# Design review: a minibinder against ribosomal RNA small subunit methyltransferase E

## The starting design and its site

The target is ribosomal RNA small subunit methyltransferase E from Acidaminococcus, and the binder is a 65-residue helical miniprotein. Every structure and every effect on binding described here comes from computation, with no experiment behind it.

Target sequence: MYRFFLGKPFADTLEVTGQDAHHMGHVLRMKVGDEVQIVSLDQIAAVMKITAFSKDAVTLETVRILEENHEPTVRVTLYQGLPKQDKMEWIIQKAIELGISEIQPVSMAHCVVRLDEGKTAKKLERWQKIAEAAAKQSKRDIVPVIKAPLPVALALTSCEADLKLMAYEVEEEGSLRRTLQKTPDAKSIALLIGPEGGISGDEFDLAAAHDWQSVSLGPRILRTETAALAALAAIQYETGNLGG

Starting design: MTVEEYRKKGRAIYDKYIEKGDLVKFQLIMLALALKAIAEQPDEEAKIFAIFDKNFTYFYERRNR

Predicted structure:
């Protein structure tokens, strides 16, 4: 049974248009009476039946709601300093497998990569397609969004997560585990990971002034893509979202 | 531009792009305008970004039409 992630809230009857409708009718050649699995924007999974095809739309009606939950109990947003080359694609794929809810690319002082307006649009389209594929392969109930890159100052000052963490390479005191244990009721977590060149001192000071807590990821230097995944795995483990 | 001008442009741009579901163009245009408005009115940063974020959420929820 095919599974589709719709950008719509759940309803007992849905009209699907655009790429999803094209996929159902022309790519997969589905028929009236065929059943599909649907995951709505508000994270309701259902078996739905195709009841009509029109020129640009497919009409679906609910057969049954699926009582499955592949989503973590905590929403983690990865604030990722733009890395070199194709590392962002790797980070997206693996963070989605580890249950990330959202990815916010950040333009930081030590980023080597600089995105112009035209290149940004193409990268976002590619990144979102990678996210869709990764969510499907890992059986997520949502497709995490990849947001447009923000300047670091705006990203740090606008974040409203319950717990804001920054993985700071020279941090000597901050324990990720202890920090998570002090806020066991956090429902949303922001995680800042710098690019290859790290988080600058000015960025650290701004983040600290806005309640971002500095944590260490251990005594060894981690590459930015490793740091993102290690921190995310540790968060999911500590919050009960990685087995056990 | 003022906060209200940003809000009005946001509605017009939303209406222009929502039919195609072009989230990438929508968010980039809205972000560019937000950053410009914030630079002109730093004291309104929170309001302008809240408008941007709300419009992004509405668009994202409807992007597959």
């Amino acid at each position: 049974m095919y599974r589709f992630f719709l950008g719509k809230p759940f309803a007992d009857t849905l009209e699907v248009t655009g790429q999803d409708a094209h996929h159902m009718g022309h790519v997969l050649r589905m028929k009236v009476g065929d059943e599909v699995q649907i995951v709505s924007l508000d994270q309701i999974a259902a078996v739905m039946k195709i009841t009509a095809f029109s020129k640009d739309a497919v009409t679906l009606e609910t057969v049954r709601i699926l009582e499955e939950n592949h989503e973590p109990t905590v929403r983690v947003t990865l604030y990722q300093g733009l890395p070199k080359q194709d590392k962002m694609e790797w980070i997206i794929q693996k963070a989605i497998e580890l249950g990330i809810s959202e990815i916010q690319p950040v333009s930081m002082a030590h980023c080597v990569v600089r995105l112009d307006e035209g290149k940004t649009a193409k990268k976002l389209e590619r990144w979102q397609k990678i996210a869709e594929a990764a969510a499907k392969q890992s059986k997520r109930d949502i497709v995490p969004v990849i947001k447009a890159p923000l300047p670091v100052a705006l990203a740090l000052t606008s974040c409203e997560a319950d717990l804001k963490l920054m993985a700071y390479e020279v941090e000597e005191e901050g324990s990720l585990r202890r920090t998570l244990q002090k806020t066991p009721d956090a429902k949303s977590i922001a995680l800042l990971i710098g690019p290859e060149g790290g988080i600058s001192g000015d960025e650290f000071d701004l983040a600290a002034a806005h309640d971002w807590q500095s944590v260490s990821l251990g005594p060894r230097i981690l590459r930015t893509e490793t740091a993102a995944l290690a921190a995310l795995a540790a968060i999911q483990y500590e919050t009960g979202n990685l087995g056990g | 531009m003022t906060v209200e001008e940003y809000r009005k442009k946001g509605r017009a741009i939303y209406d222009k792009y929502i039919e195609k579901g072009d989230l990438v163009k929508f968010q980039l245009i809205m972000l560019a305008l937000a950053l410009k408005a914030i630079a002109e009115q730093p004291d309104e940063e929170a309001k302008i970004f809240a408008i941007f974020d709300k419009n992004f959420t509405y668009f994202y929820e409807r992007r597959n039409r």

The binder meets the target mainly through its second and third helices. On helix 2, Val24 and Leu28 lie against the target helix carrying Ala121 and Leu124. Binder Gln27 hydrogen-bonds to the backbone of target Ala148, and binder Leu31 and Leu35 rest on Leu150 and Pro151 further along that target loop.

On helix 3, Glu45 and Phe49 meet target Leu154, Phe56 lies across target Val145 and Lys147, and Tyr60 hydrogen-bonds to the backbone of target Val143. Salt bridges join binder Asp53 to target Lys147 and binder Arg63 to target Glu132.

Each trial makes replacements in the best binder so far, the incumbent, and is compared with it.

## The contacts around target Leu124, Ala148 and Leu154

Trial 1 changes leucine 28 to histidine, phenylalanine 49 to leucine and asparagine 64 to alanine, and predicted binding is weaker. In the incumbent, Leu28 contacts target Thr120, Ala121 and Leu124, Phe49 contacts target Leu150, Leu154 and Ser158, and Asn64 touches target Gly7. The variant cannot be placed reliably. Poorer nonpolar packing is plausible, but no single replacement can be blamed.

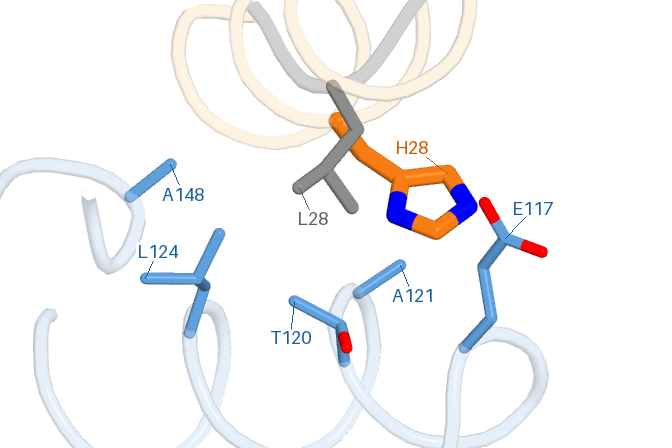
Leucine 28 to histidine near target Thr120, Ala121 and Leu124, with the old side chain gray, the new one orange and target residues blue. In every panel, a dashed line is a polar contact in that particular model; some don't hold up in repeat predictions, and the text doesn't count them.

Trial 2 changes phenylalanine 49 to tyrosine and scores above the starting design, becoming the incumbent. The ring keeps the same target partners: Leu150, Leu154 and Ser158. A hydroxyl may suit a patch where leucines border a polar serine, though no new hydrogen bond appears to account for the gain.

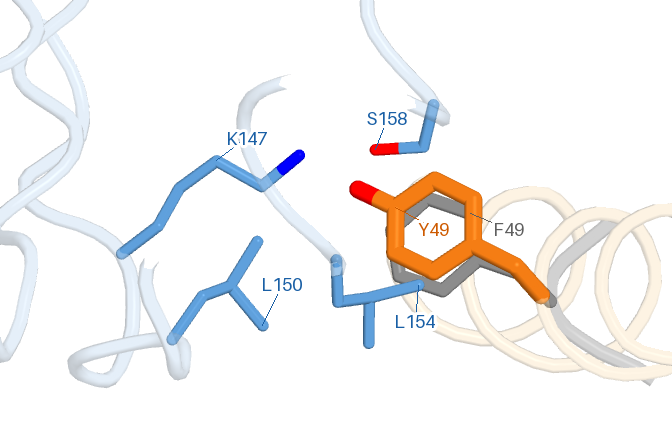
Phenylalanine 49 to tyrosine beside target Leu150, Leu154 and Ser158.

Trial 3, phenylalanine 52 to tyrosine, is expected to give a stronger binder and is carried forward. Phe52, on helix 3, has no lasting contact with the target, while the tyrosine just grazes target Ala148. A polar tip may be more comfortable at the rim of the interface, but so light a contact explains little.

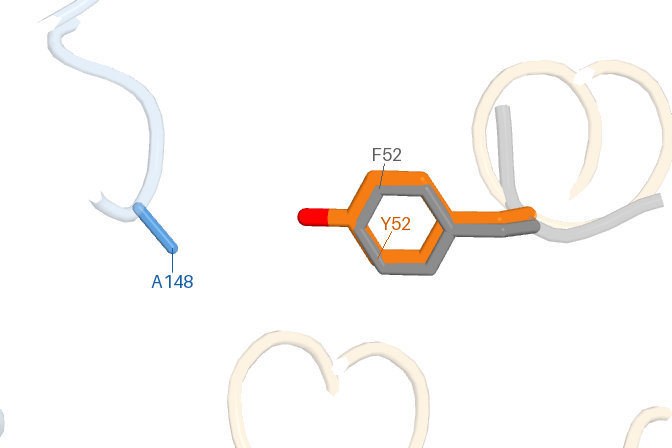
Phenylalanine 52 to tyrosine near target Ala148.

## Helix 3, the binder's tail and the Gln27 contact

Trial 4 changes tyrosine 58 to glutamate, and predicted binding is about the same, so the incumbent stays. Neither side chain engages the target, which probably explains why this helix 3 position accepts a charge in place of a ring.

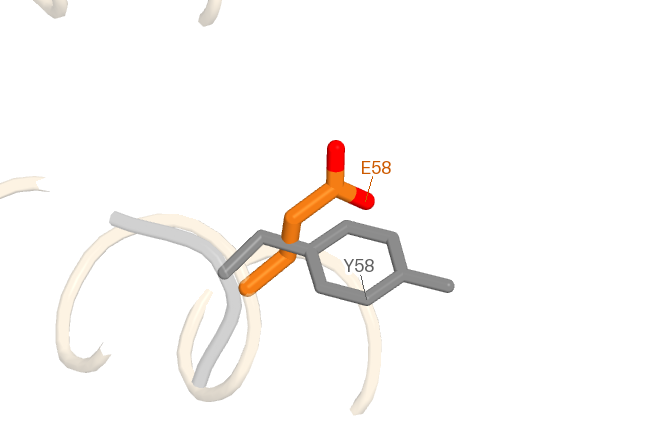
Tyrosine 58 to glutamate, with no target residue close enough to draw.

Trial 5 changes glutamate 61 to phenylalanine and scores far below the incumbent. Glu61 only brushes target Leu41, yet the variant has no dependable docked position. The contacts do not explain a loss this large. Glutamate may support helix 3 itself, or a bulky nonpolar ring may fit this edge poorly.

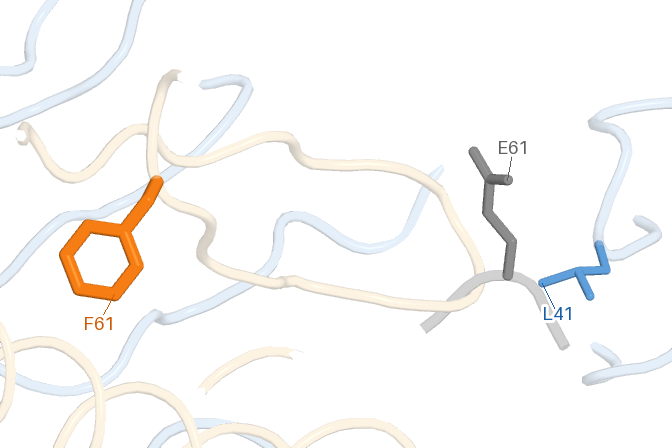
Glutamate 61 to phenylalanine near target Leu41, with the variant laid onto the earlier design's pose.

Trial 6 pairs glutamate 45 to tyrosine with arginine 63 to aspartate, and predicted binding is much weaker. Tyr45 still meets target Leu154, but hydrogen-bonds to target Ser158 where the incumbent's glutamate bonds to target Thr157. Arg63 no longer holds its starting salt bridge in the incumbent, and aspartate finds no partner either.

The binder also shifts. Its Gln27 leaves target Ala148 for the backbone of target Ile146, and its Val24 loses target Ala121. New contacts with target Lys147 and Leu41 evidently do not compensate. Either replacement could drive the movement.

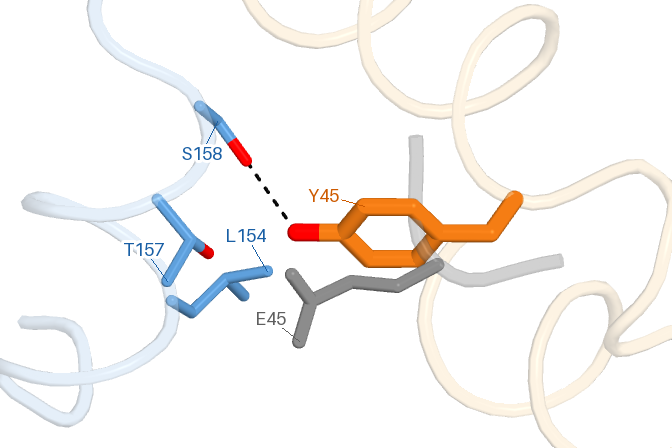
Glutamate 45 to tyrosine beside target Leu154, Thr157 and Ser158.

Trial 7 combines glutamine 27 to tyrosine, glutamate 45 to isoleucine and glutamate 61 to tyrosine. The variant is expected to be a far weaker binder, and its placement is uncertain. Gln27 normally lies against target Lys147 and Ala148 and bonds to the latter's backbone, a geometry tyrosine is unlikely to reproduce. However, isoleucine cannot keep the bond to target Thr157, and a ring at binder position 61 is already costly in trial 5, so the cause remains open.

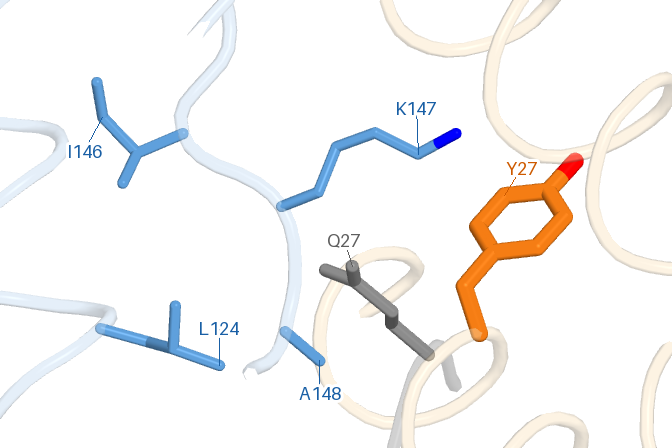
Glutamine 27 to tyrosine near target Leu124, Lys147 and Ala148, with the variant laid onto the earlier design's pose.

Trial 8, arginine 63 to lysine, scores level with the incumbent and is not kept. The positive charge is preserved, and neither residue holds a stable contact with the target.

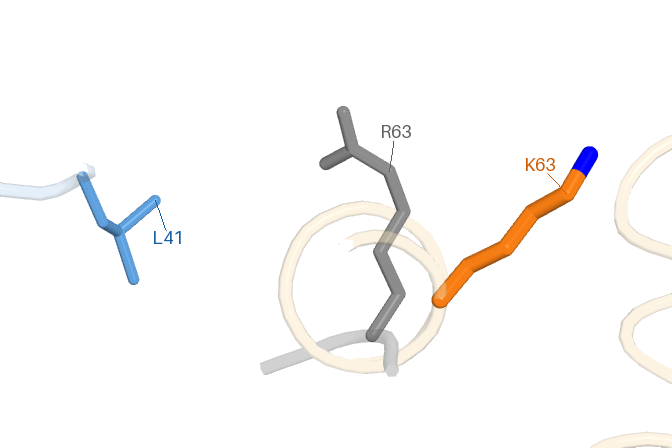
Arginine 63 to lysine, shown with target Leu41.

Trial 9 changes glutamate 45 to alanine and leaves predicted binding essentially unchanged. Alanine gives up both the packing against target Leu154 and the hydrogen bond to target Thr157, so these contacts appear to add little. Glutamate stays, but losing its hydrogen bond is unlikely to be the whole explanation for trials 6 and 7.

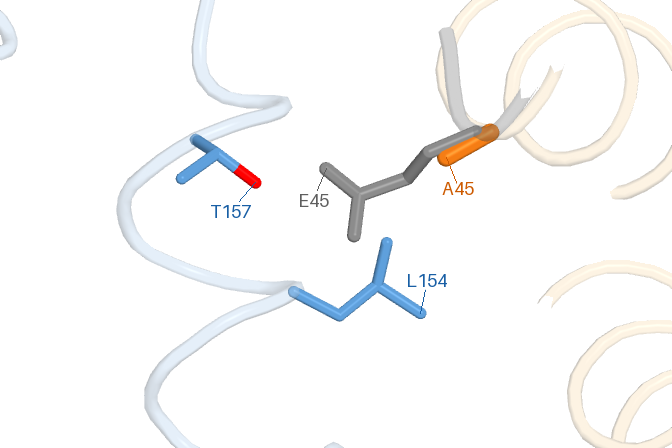
Glutamate 45 to alanine beside target Leu154 and Thr157.

Trial 10, arginine 65 to tyrosine, scores about the same as the incumbent, which stands. The terminal arginine touches target Leu6 and Gly7 and forms a salt bridge with target Asp20, and tyrosine keeps none of this. An ion pair at a chain end may be worth little because water competes for it and the tail must give up mobility.

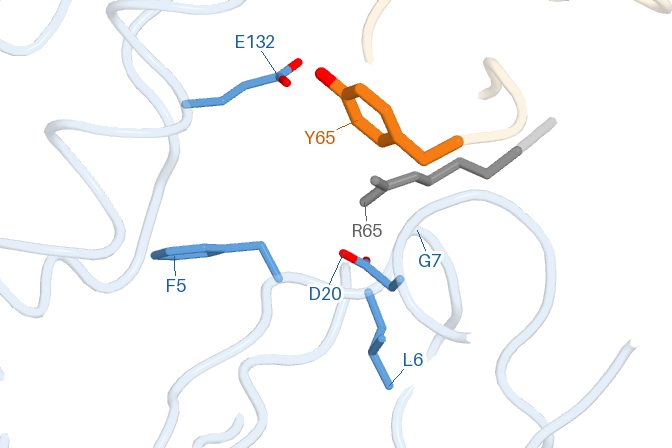
Arginine 65 to tyrosine near target Leu6, Gly7 and Asp20.

## The target loop from Val143 to Pro151 and its neighbouring helices

Trial 11 changes leucine 31 to tyrosine, aspartate 53 to leucine and arginine 65 to proline. Predicted binding is about equal, and none is carried forward. The binder adopts a different pose, in which Tyr31 trades target Leu150 for Thr120, Ala148 and Pro149, bonding to that proline's backbone. Leu53 gives up the salt bridge to target Lys147 and meets target Leu154, while Pro65 loses the tail's contacts. Gains and losses may balance in this new arrangement.

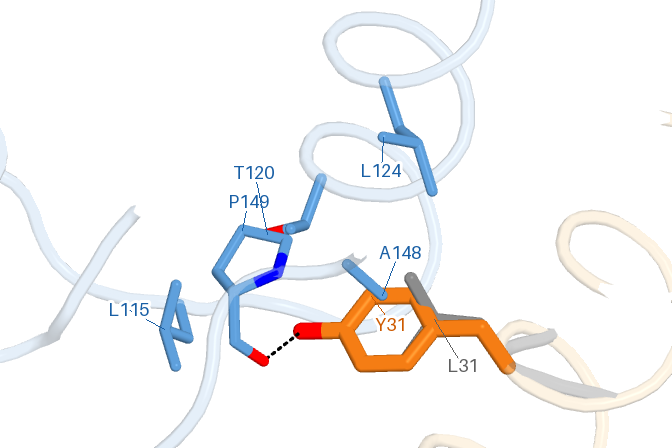
Leucine 31 to tyrosine near target Thr120, Ala148 and Pro149, with the old binder laid onto the new pose.

Trial 12 joins leucine 35 to valine with glutamate 45 to serine and scores far below the incumbent. No trustworthy complex emerges. Leu35 normally rests on target Pro151, and valine is shorter and less favourable in a helix. Since alanine is tolerated at position 45, suspicion falls on the valine, although neither replacement is tested alone.

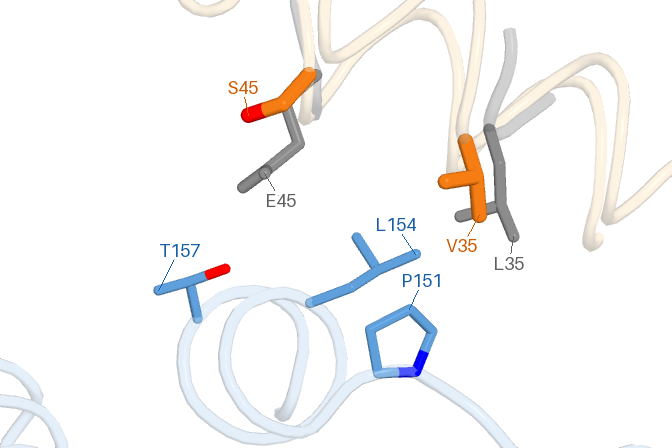
Leucine 35 to valine and glutamate 45 to serine, with target Pro151, Leu154 and Thr157.

Trial 13, leucine 28 to serine with arginine 63 to lysine, is expected to give a weaker binder. Leucine spans target Thr120, Ala121 and Leu124, whereas serine reaches only Ala121. Binder Gln27 and Leu31 pick up contacts, but binder Ile38 loses target Leu154 and binder Glu45 loses its hydrogen bond. Lys63 remains unengaged and is neutral alone in trial 8, so the small polar serine is the likely cause, presumably because it covers less of the target helix.

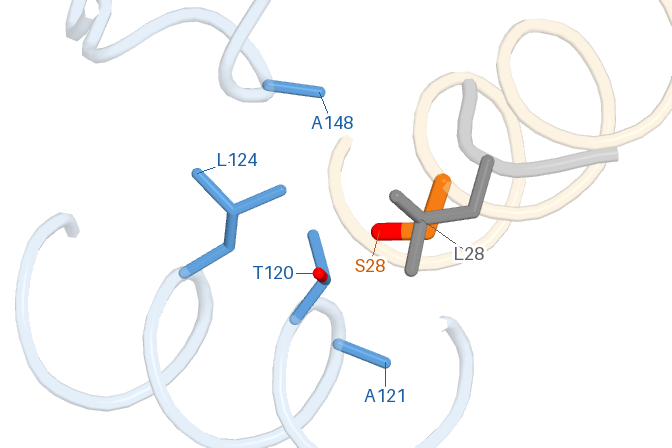
Leucine 28 to serine facing target Thr120, Ala121 and Leu124.

Trial 14 changes methionine 30 to alanine, phenylalanine 56 to leucine and tyrosine 58 to glutamate. Predicted binding is stronger, and all three enter the incumbent. Positions 30 and 58 make no persistent target contact before or after, while Leu56 keeps target Lys147 and releases target Val145.

Elsewhere, binder Gln27 adds a hydrogen bond to the backbone of target Ile146 and binder Tyr60 packs against target Val143, while binder Val24 and Leu35 lose target Ala121 and Pro151, respectively. Smaller side chains may let the binder settle differently along the loop. Glu58 is neutral alone, but the credit cannot be assigned further.

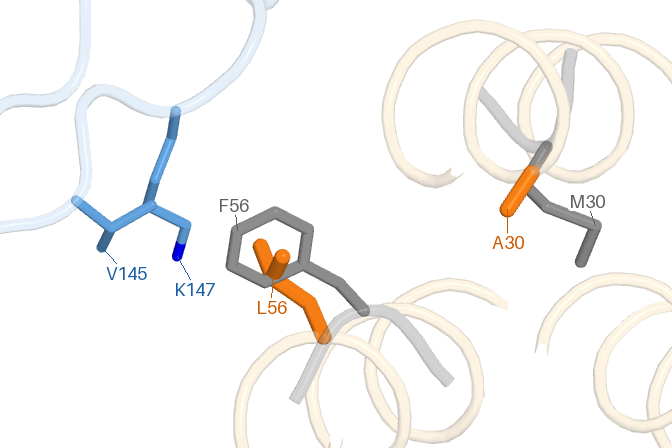
Phenylalanine 56 to leucine and methionine 30 to alanine, with target Val145 and Lys147.

Trial 15, leucine 31 to asparagine, scores on a par with the new incumbent, so leucine stays. Asparagine keeps target Ala148, loses target Leu150 and hydrogen-bonds to the backbone of target Pro149. Loops often leave backbone groups available for pairing, and this bond may offset the lost nonpolar contact.

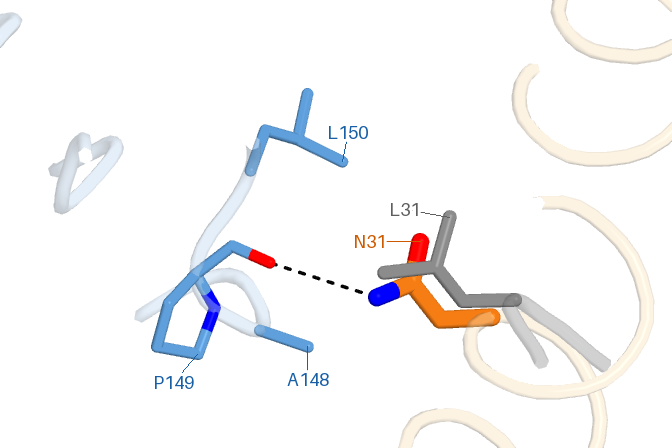
Leucine 31 to asparagine beside target Ala148, Pro149 and Leu150.

Trial 16 changes leucine 31 to valine and glutamate 45 to leucine, and predicted binding is weaker. Valine keeps target Ala148 and loses target Leu150, as asparagine does, but offers no hydrogen bond in return. Leu45 still meets target Leu154 without bonding to target Thr157. Binder Leu35 regains target Pro151, yet binder Tyr49 and Tyr60 lose their packing against target Leu150 and Val143. Thinner coverage of the loop may explain the result, with either replacement contributing.

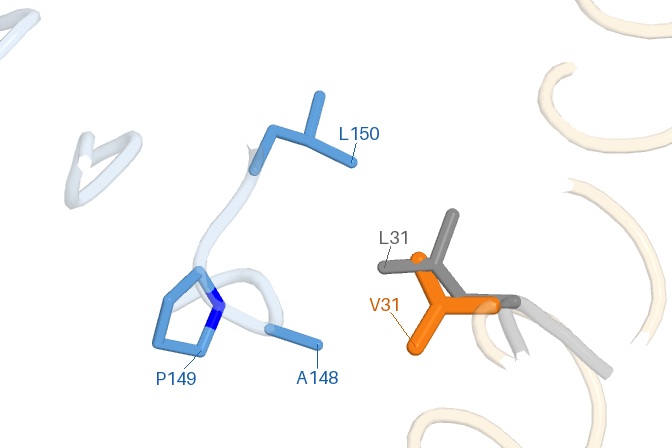
Leucine 31 to valine near target Ala148, Pro149 and Leu150, with the old binder laid onto the new pose.

Trial 17 combines leucine 31 to isoleucine, alanine 34 to tyrosine and asparagine 64 to arginine, and scores far below the incumbent. Beforehand, Leu31 contacts target Ala148 and Leu150, Ala34 has no regular target partner, and Asn64 skims target Ile142 and Val143. The variant's position is too uncertain to read contacts from. Branching near the backbone at position 31 or crowding at position 34 could be responsible, but neither is isolated.

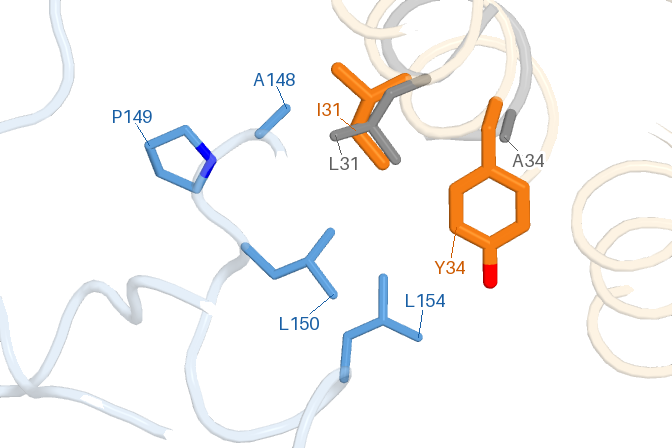
Leucine 31 to isoleucine and alanine 34 to tyrosine, with target Ala148, Leu150 and Leu154.

Trial 18 changes leucine 28 to methionine and isoleucine 29 to glutamate. The variant is expected to be a stronger binder and becomes the incumbent. Where leucine contacts target Ala121 and Leu124, methionine lies along target Glu117, Thr120 and Ala121, and binder Leu35 recovers target Pro151. Position 29 does not engage the target in either form. Flexible methionine may follow the target helix better, and glutamate may suit the binder's surface, but their effects are not separated.

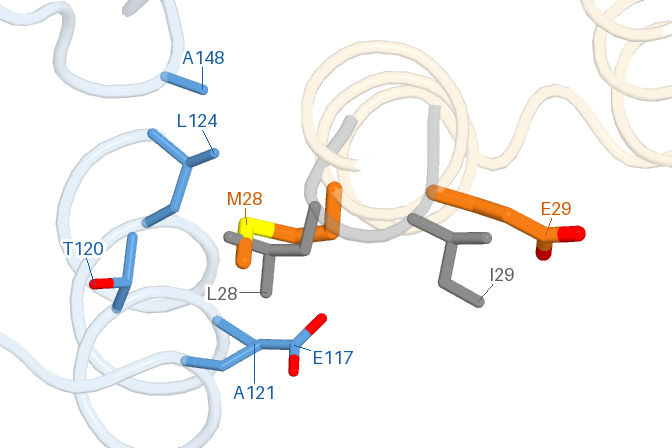
Leucine 28 to methionine and isoleucine 29 to glutamate, with target Glu117, Thr120, Ala121 and Leu124.

## The whole interface

The trial 18 design is the best overall, with a confidently modelled interface and far stronger predicted binding than the start. It carries Met28, Glu29, Ala30, Tyr49, Tyr52, Leu56 and Glu58.

Final design: MTVEEYRKKGRAIYDKYIEKGDLVKFQMEALALALKAIAEQPDEEAKIYAIYDKNLTEFYERRNR

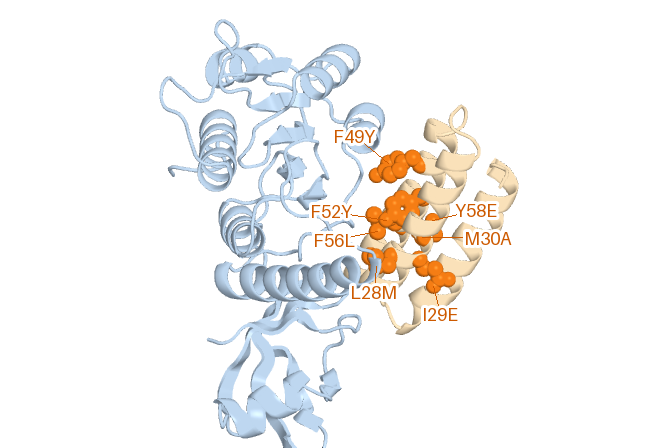
The final complex, with the target pale blue, the binder pale orange and side chains that differ from the start as orange spheres.

The predictions favor a binder that hydrogen-bonds to the target loop's backbone and covers the nonpolar surface beside it. In the best design, binder Gln27 bonds to target Ile146 and Ala148, binder Tyr60 bonds to target Val143, and binder Asp53 and Leu56 meet target Lys147, although none of these is tested alone.

On helix 2, the favored pattern is Val24 and a long nonpolar residue at position 28 against the target helix, with Leu35 over target Pro151. Position 31 accepts leucine for packing or asparagine for a backbone bond. On helix 3, tyrosine scores above phenylalanine at both 49 and 52. Binder positions 45, 58, 63 and 65 each tolerate the single replacement tried there.

The predictions argue against phenylalanine at binder position 61 and a small polar residue at 28. With less certainty, because they occur only in combinations, they also disfavor valine or isoleucine at 31, valine at 35, tyrosine at 27 or 34, and bulky nonpolar or aromatic residues at 45.